# Mutating a minibinder against a Planctomycetia helix-turn-helix domain protein

The target is a helix-turn-helix domain protein from Planctomycetia.

Target sequence: MEPSPTSLQLLTVPEVGERLKISTSAVYRLVESGRLSCHRIGNGRGVIRVSECDLREYLESCRQSRSTREPQAMVTRKPLRHLSA

Starting binder sequence: SITRFDRFLIRNMRDQMRFVRRIKRRLRRARSREEREEDEAVLRSTREDYRAIVRYFRRNGKDDLAEMIEREYRRAMQ

All structures and binding effects described here are computed predictions, and none is an experimental measurement.

## The target's strands and the helix bearing Tyr28

What do V42Y and S45D, in the binder's second helix, do to the starting design? The pair is predicted to be deleterious. Binder Val42 and Ser45 only graze target Arg49 and Thr12, respectively. The variant cannot be placed reliably on the target, so its contacts offer no explanation.

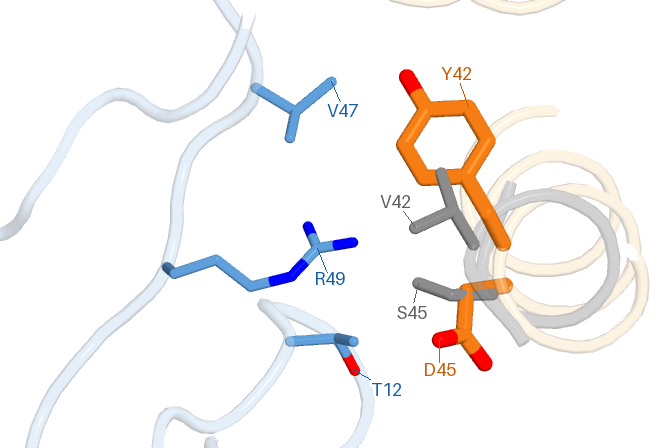
V42Y and S45D near target Thr12, Val47 and Arg49, with old side chains gray, new ones orange and target residues blue. In every panel, a dashed line is a polar contact in that particular model; the text follows the consensus of the predictions, so the two can differ.

How does S45D fare with N12H, in the first helix? This variant is far inferior by the score. Binder Asn12 lies against target Tyr28 and hydrogen-bonds to Arg40. Histidine might disturb that arrangement, but no dependable pose emerges, and neither mutation can be singled out.

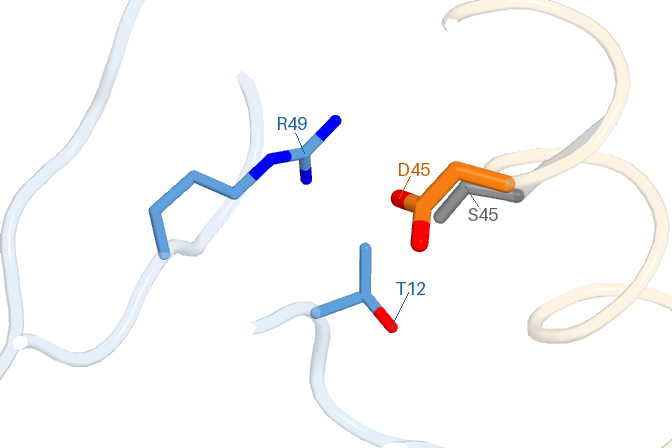
S45D near target Thr12 and Arg49, with the variant overlaid on the earlier pose.

What if N12H comes with R22E instead? The result is predicted to be deleterious. Binder Arg22, further along the first helix, only brushes target Asn43. Glutamate reverses its charge, but the variant's placement is too uncertain to show what either new side chain does.

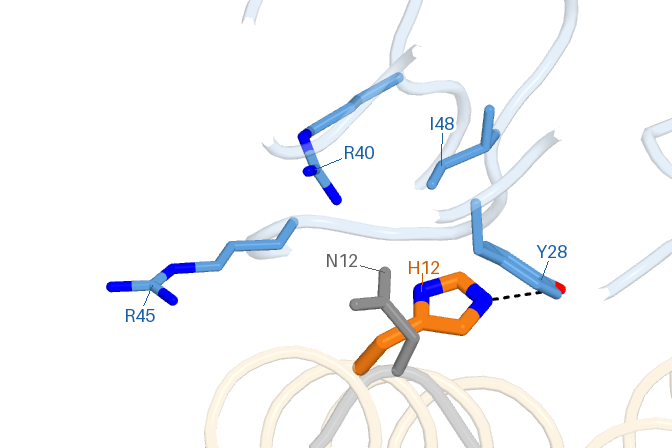
N12H among target Tyr28, Arg40, Arg45 and Ile48.

What follows from F8I and R22I, both in the first helix? They are predicted to be strongly deleterious, so the starting design remains the current lead. Binder Phe8 rests on target Tyr28 and Glu32. Isoleucine may be a poor substitute for its broad ring, though there is no trustworthy pose to confirm this.

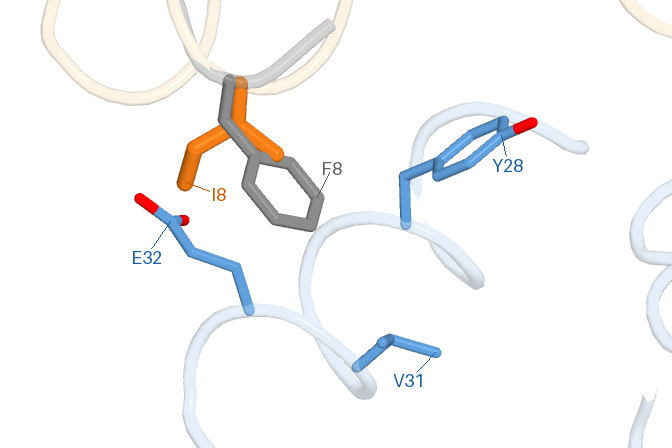
F8I beside target Tyr28, Val31 and Glu32, overlaid on the earlier pose.

How does the second helix take A41S and A52F? The pair is predicted to be beneficial and enters the current lead. Binder Ala52 reaches only target Thr24, whereas Phe52 covers Thr24, Ser25 and Tyr28, plausibly burying more of that helix. Binder Ser41 lightly touches target Arg49, where alanine has no steady partner.

The binder also shifts: its Arg4 forms a salt bridge with target Glu32, its Phe5 meets that same glutamate, and its Ser45 hydrogen-bonds to target Arg49. Either mutation could contribute.

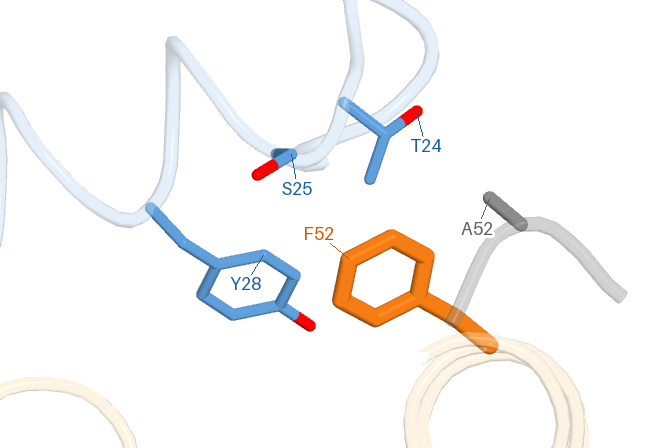
A52F beside target Thr24, Ser25 and Tyr28.

## The contact faces of both binder helices

What happens with R4H and L9E, early in the first helix? The variant is far inferior to the current lead by the score. Binder Arg4's salt bridge to target Glu32 and Leu9's contact with target Tyr28 both vanish, and the binder adopts a different pose in which neither replacement has a steady partner. A carboxylate probably suits the tyrosine ring less well than leucine does.

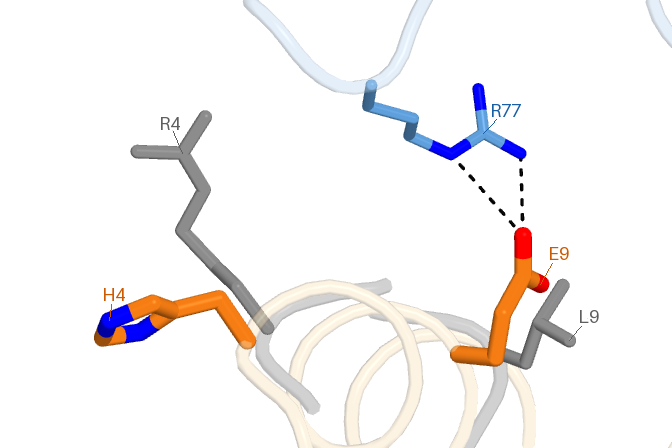
R4H and L9E with target Arg77, the old binder overlaid on the new pose.

How does V42Y do when paired with S45G? The combination is predicted to be strongly deleterious. Binder position 42 trades target Val47 for Ile41. Binder Ser45 sits against target Val47 and hydrogen-bonds to Arg49, while glycine merely skims Thr12 and Arg49 and may also loosen the helix. Elsewhere, binder Phe19 gains contact with target Val47, but binder Tyr56 loses its hydrogen bond to target Arg29.

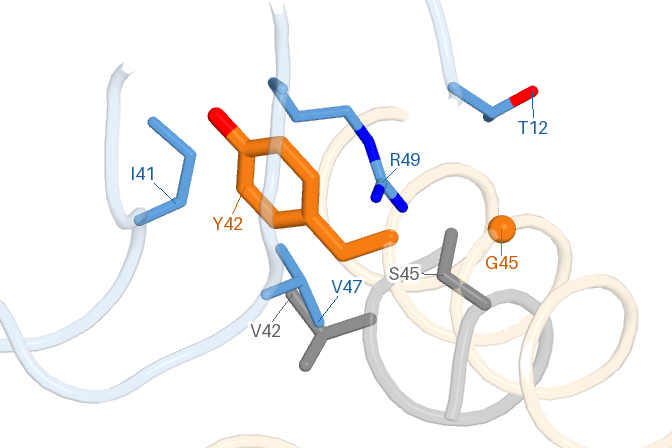
V42Y and S45G near target Thr12, Ile41, Val47 and Arg49.

What about N12H with Q16N, one helical turn apart? By the score, this round is far inferior. In the current lead, Asn12 hydrogen-bonds to target Arg40, and Gln16 lies over target Gly46 and Val47. The shorter Asn16 may not reach them, but the variant's pose is unresolved.

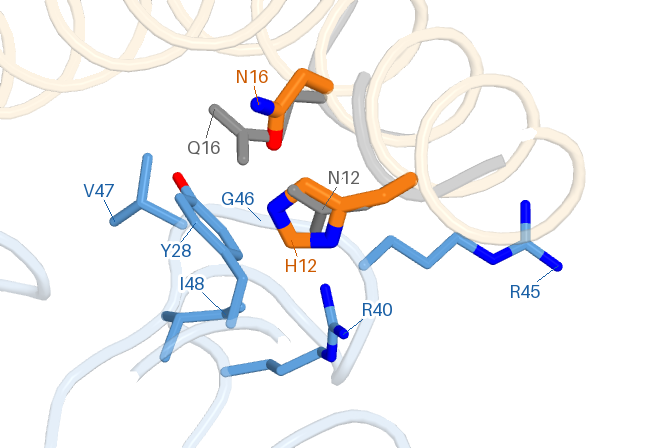
N12H and Q16N overlaid on the earlier pose, near target Tyr28, Arg40, Gly46 and Val47.

What comes of replacing two first-helix rings through F8K and F19T? The change is predicted to be strongly deleterious. Binder Phe8 covers target Tyr28, Val31 and Glu32, and binder Phe19 rests on the target's loop at Gly42. No reliable pose is found with the polar replacements, perhaps because too much nonpolar surface is gone.

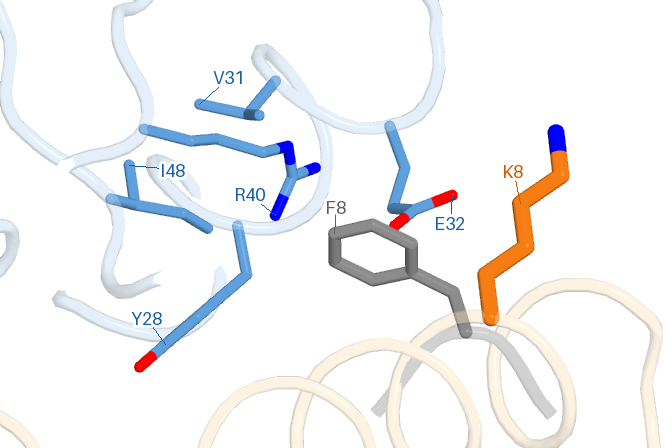
F8K among target Tyr28, Val31, Glu32, Arg40 and Ile48.

How do F5D and S45D, one in each helix, compare with the current lead? They are far inferior by the score. Binder Phe5 spans target Tyr28, Arg29 and Glu32, so aspartate would remove a ring and put negative charge near a glutamate. Binder Asp45 could in principle pair with target Arg49, but no credible pose supports that.

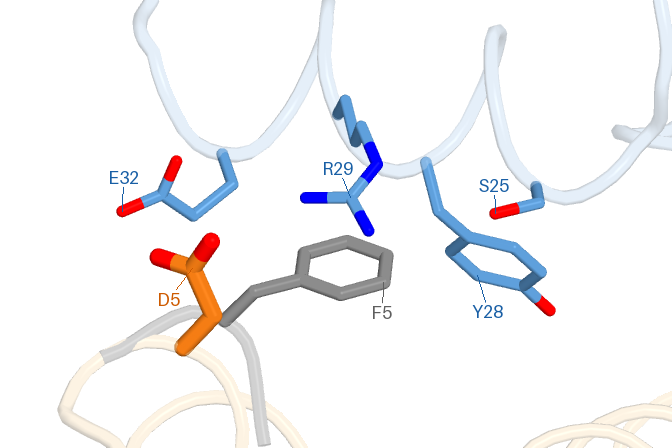
F5D near target Ser25, Tyr28, Arg29 and Glu32, overlaid on the earlier pose.

What is the effect of S45K and F52V in the second helix? It is predicted to be strongly deleterious. Binder Lys45 forms a salt bridge with target Glu15 in place of serine's contacts with Val47 and Arg49, and binder Val52 keeps only target Thr24.

As the pose shifts, binder Asn12 exchanges target Arg40 for Tyr28, and binder Phe8 picks up target Ile48. Binder Asp15 and Phe19 lose their packing against target Arg45 and Gly42, respectively. The new contacts apparently fail to repay the losses.

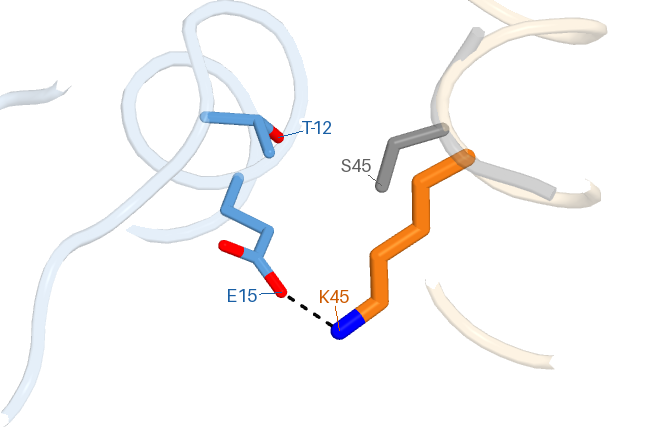
S45K near target Thr12 and Glu15, the old binder overlaid on the new pose.

## The target's Arg40–Arg49 stretch and the interface rim

What do N12H and R22E do now that Ser41 and Phe52 are present? The pair is superior by the score and joins the current lead. Binder His12 keeps the hydrogen bond to target Arg40 and adds contact with Ile48, while position 22 has no steady partner before or after. The same pair is predicted to be deleterious in the starting design, so the shift accompanying A41S and A52F may make room for histidine's ring.

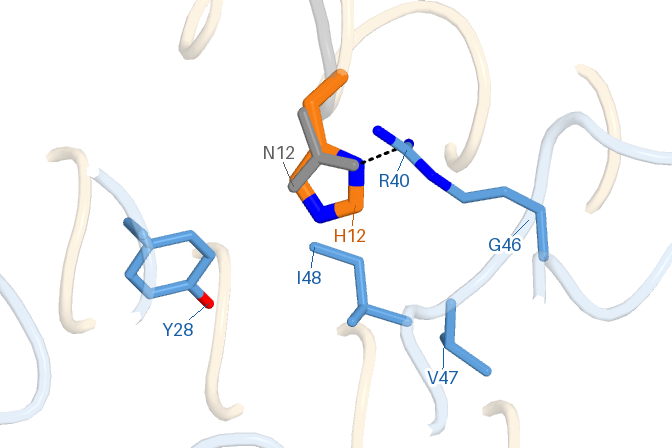
N12H among target Tyr28, Arg40, Gly46, Val47 and Ile48.

How do the bulkier S41F and T46L fare in the second helix? They are predicted to be strongly deleterious. Binder Ser41 now hydrogen-bonds to target Arg49, whereas phenylalanine only leans against it. Binder position 46 just grazes target Val47 either way, making the lost hydrogen bond a plausible, unproven cause.

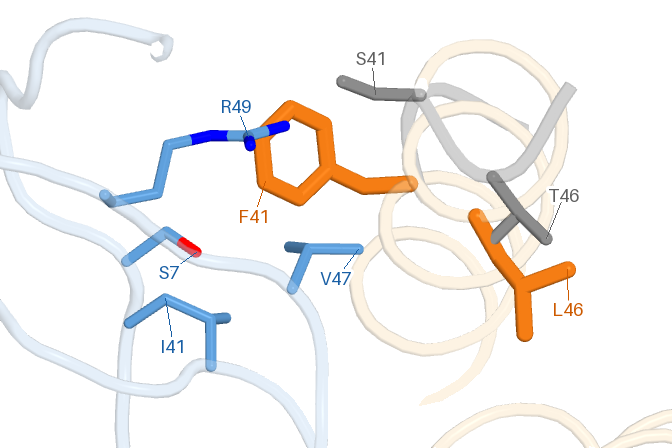
S41F and T46L near target Ser7, Ile41, Val47 and Arg49.

What if V42Y is combined with D49A, also in the second helix? This pairing is predicted to be beneficial, and both mutations are carried forward. Binder Val42 contacts target Val47, while the larger Tyr42 spreads across Ile41, Val47 and Arg49. Binder Ala49 gives up aspartate's hydrogen bond to target Tyr28 and hardly reaches it.

Binder Arg4 and Phe19 gain packing against target Glu32 and Val47, respectively, although binder His12 loses its bond to target Arg40. Both earlier V42Y variants also replace Ser45, so keeping that serine may matter, but the backgrounds differ too.

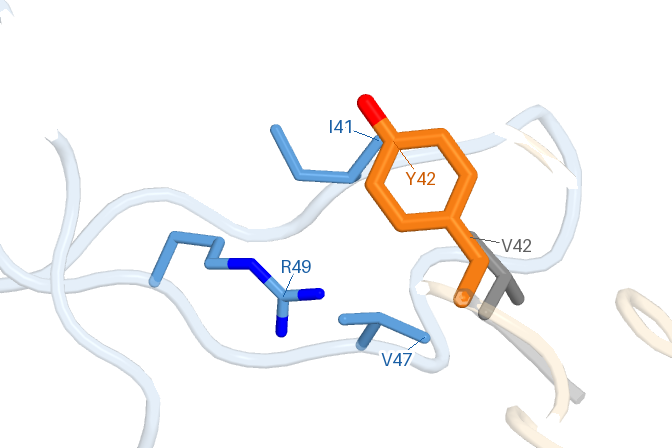
V42Y beside target Ile41, Val47 and Arg49.

What do R4F and E22D, toward opposite ends of the first helix, change? They are predicted to be neutral, and the current lead stands. Binder Phe4 touches target Glu32 more lightly than arginine does. The shorter Asp22 loses the hydrogen bond that binder Glu22 now makes to target Asn43, and binder Phe8 slips off target Val31. These contacts seem dispensable.

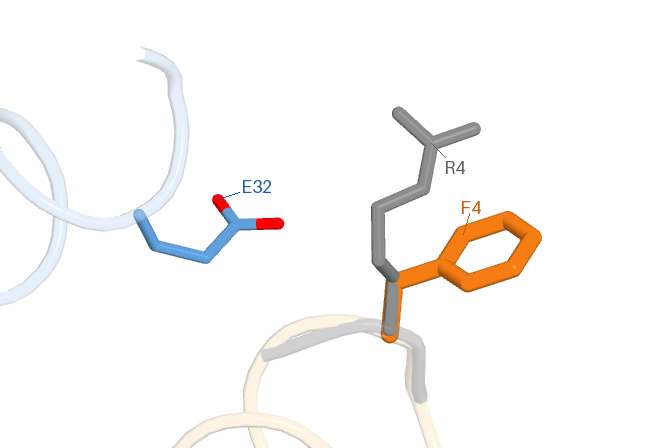
R4F beside target Glu32.

How does the second helix respond to S41D and E48N? The variant is far inferior by the score. Binder Asp41 turns a hydrogen bond with target Arg49 into a salt bridge, but binder Asn48 loses glutamate's contact with target Pro14. Binder Phe19 also leaves target Ile41 and Val47, and binder Tyr42 leaves target Arg49. The lost packing probably outweighs the charge pair.

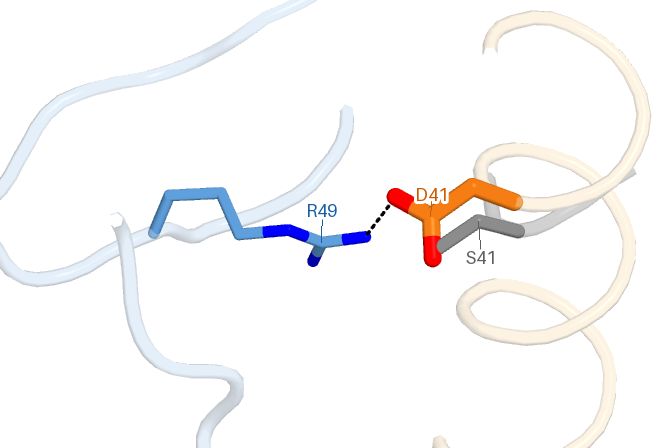
S41D beside target Arg49.

## The whole interface

The best design carries N12H, R22E, A41S, V42Y, D49A and A52F, and is far superior to the start by the score, with a confidently modelled interface.

Final binder sequence: SITRFDRFLIRHMRDQMRFVREIKRRLRRARSREEREEDESYLRSTREAYRFIVRYFRRNGKDDLAEMIEREYRRAMQ

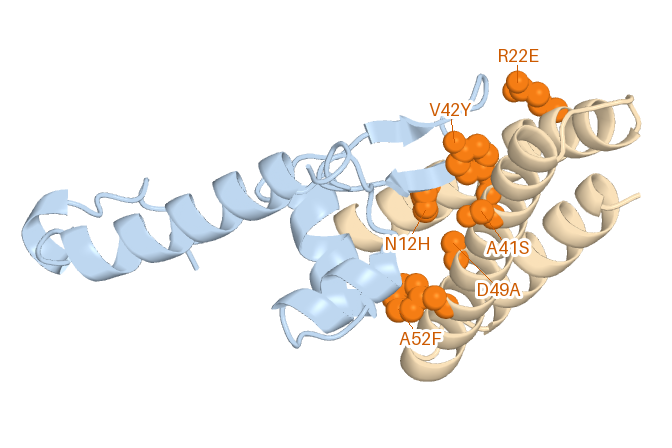
The final complex, with the target pale blue, the binder pale orange and side chains that differ from the start as orange spheres.

The predictions favor broad nonpolar side chains on two target patches. Binder Phe5, Phe8, Leu9 and Phe52 surround target Tyr28, with binder Tyr56 hydrogen-bonding to neighboring target Arg29. Binder Phe19 and Tyr42 cover target Ile41 and Val47, while binder His12 and Gln16 meet target Ile48 and Gly46. For target Arg49, the predictions favor small hydrogen-bonding serines at binder positions 41 and 45.

They disfavor variants that shrink the binder's interface rings, place charge at positions 5, 8 or 9, or replace either serine, even when a salt bridge results. Positions 4 and 22 appear more tolerant. Because the mutations come in pairs, these preferences are inferences, and they can change with the surrounding sequence.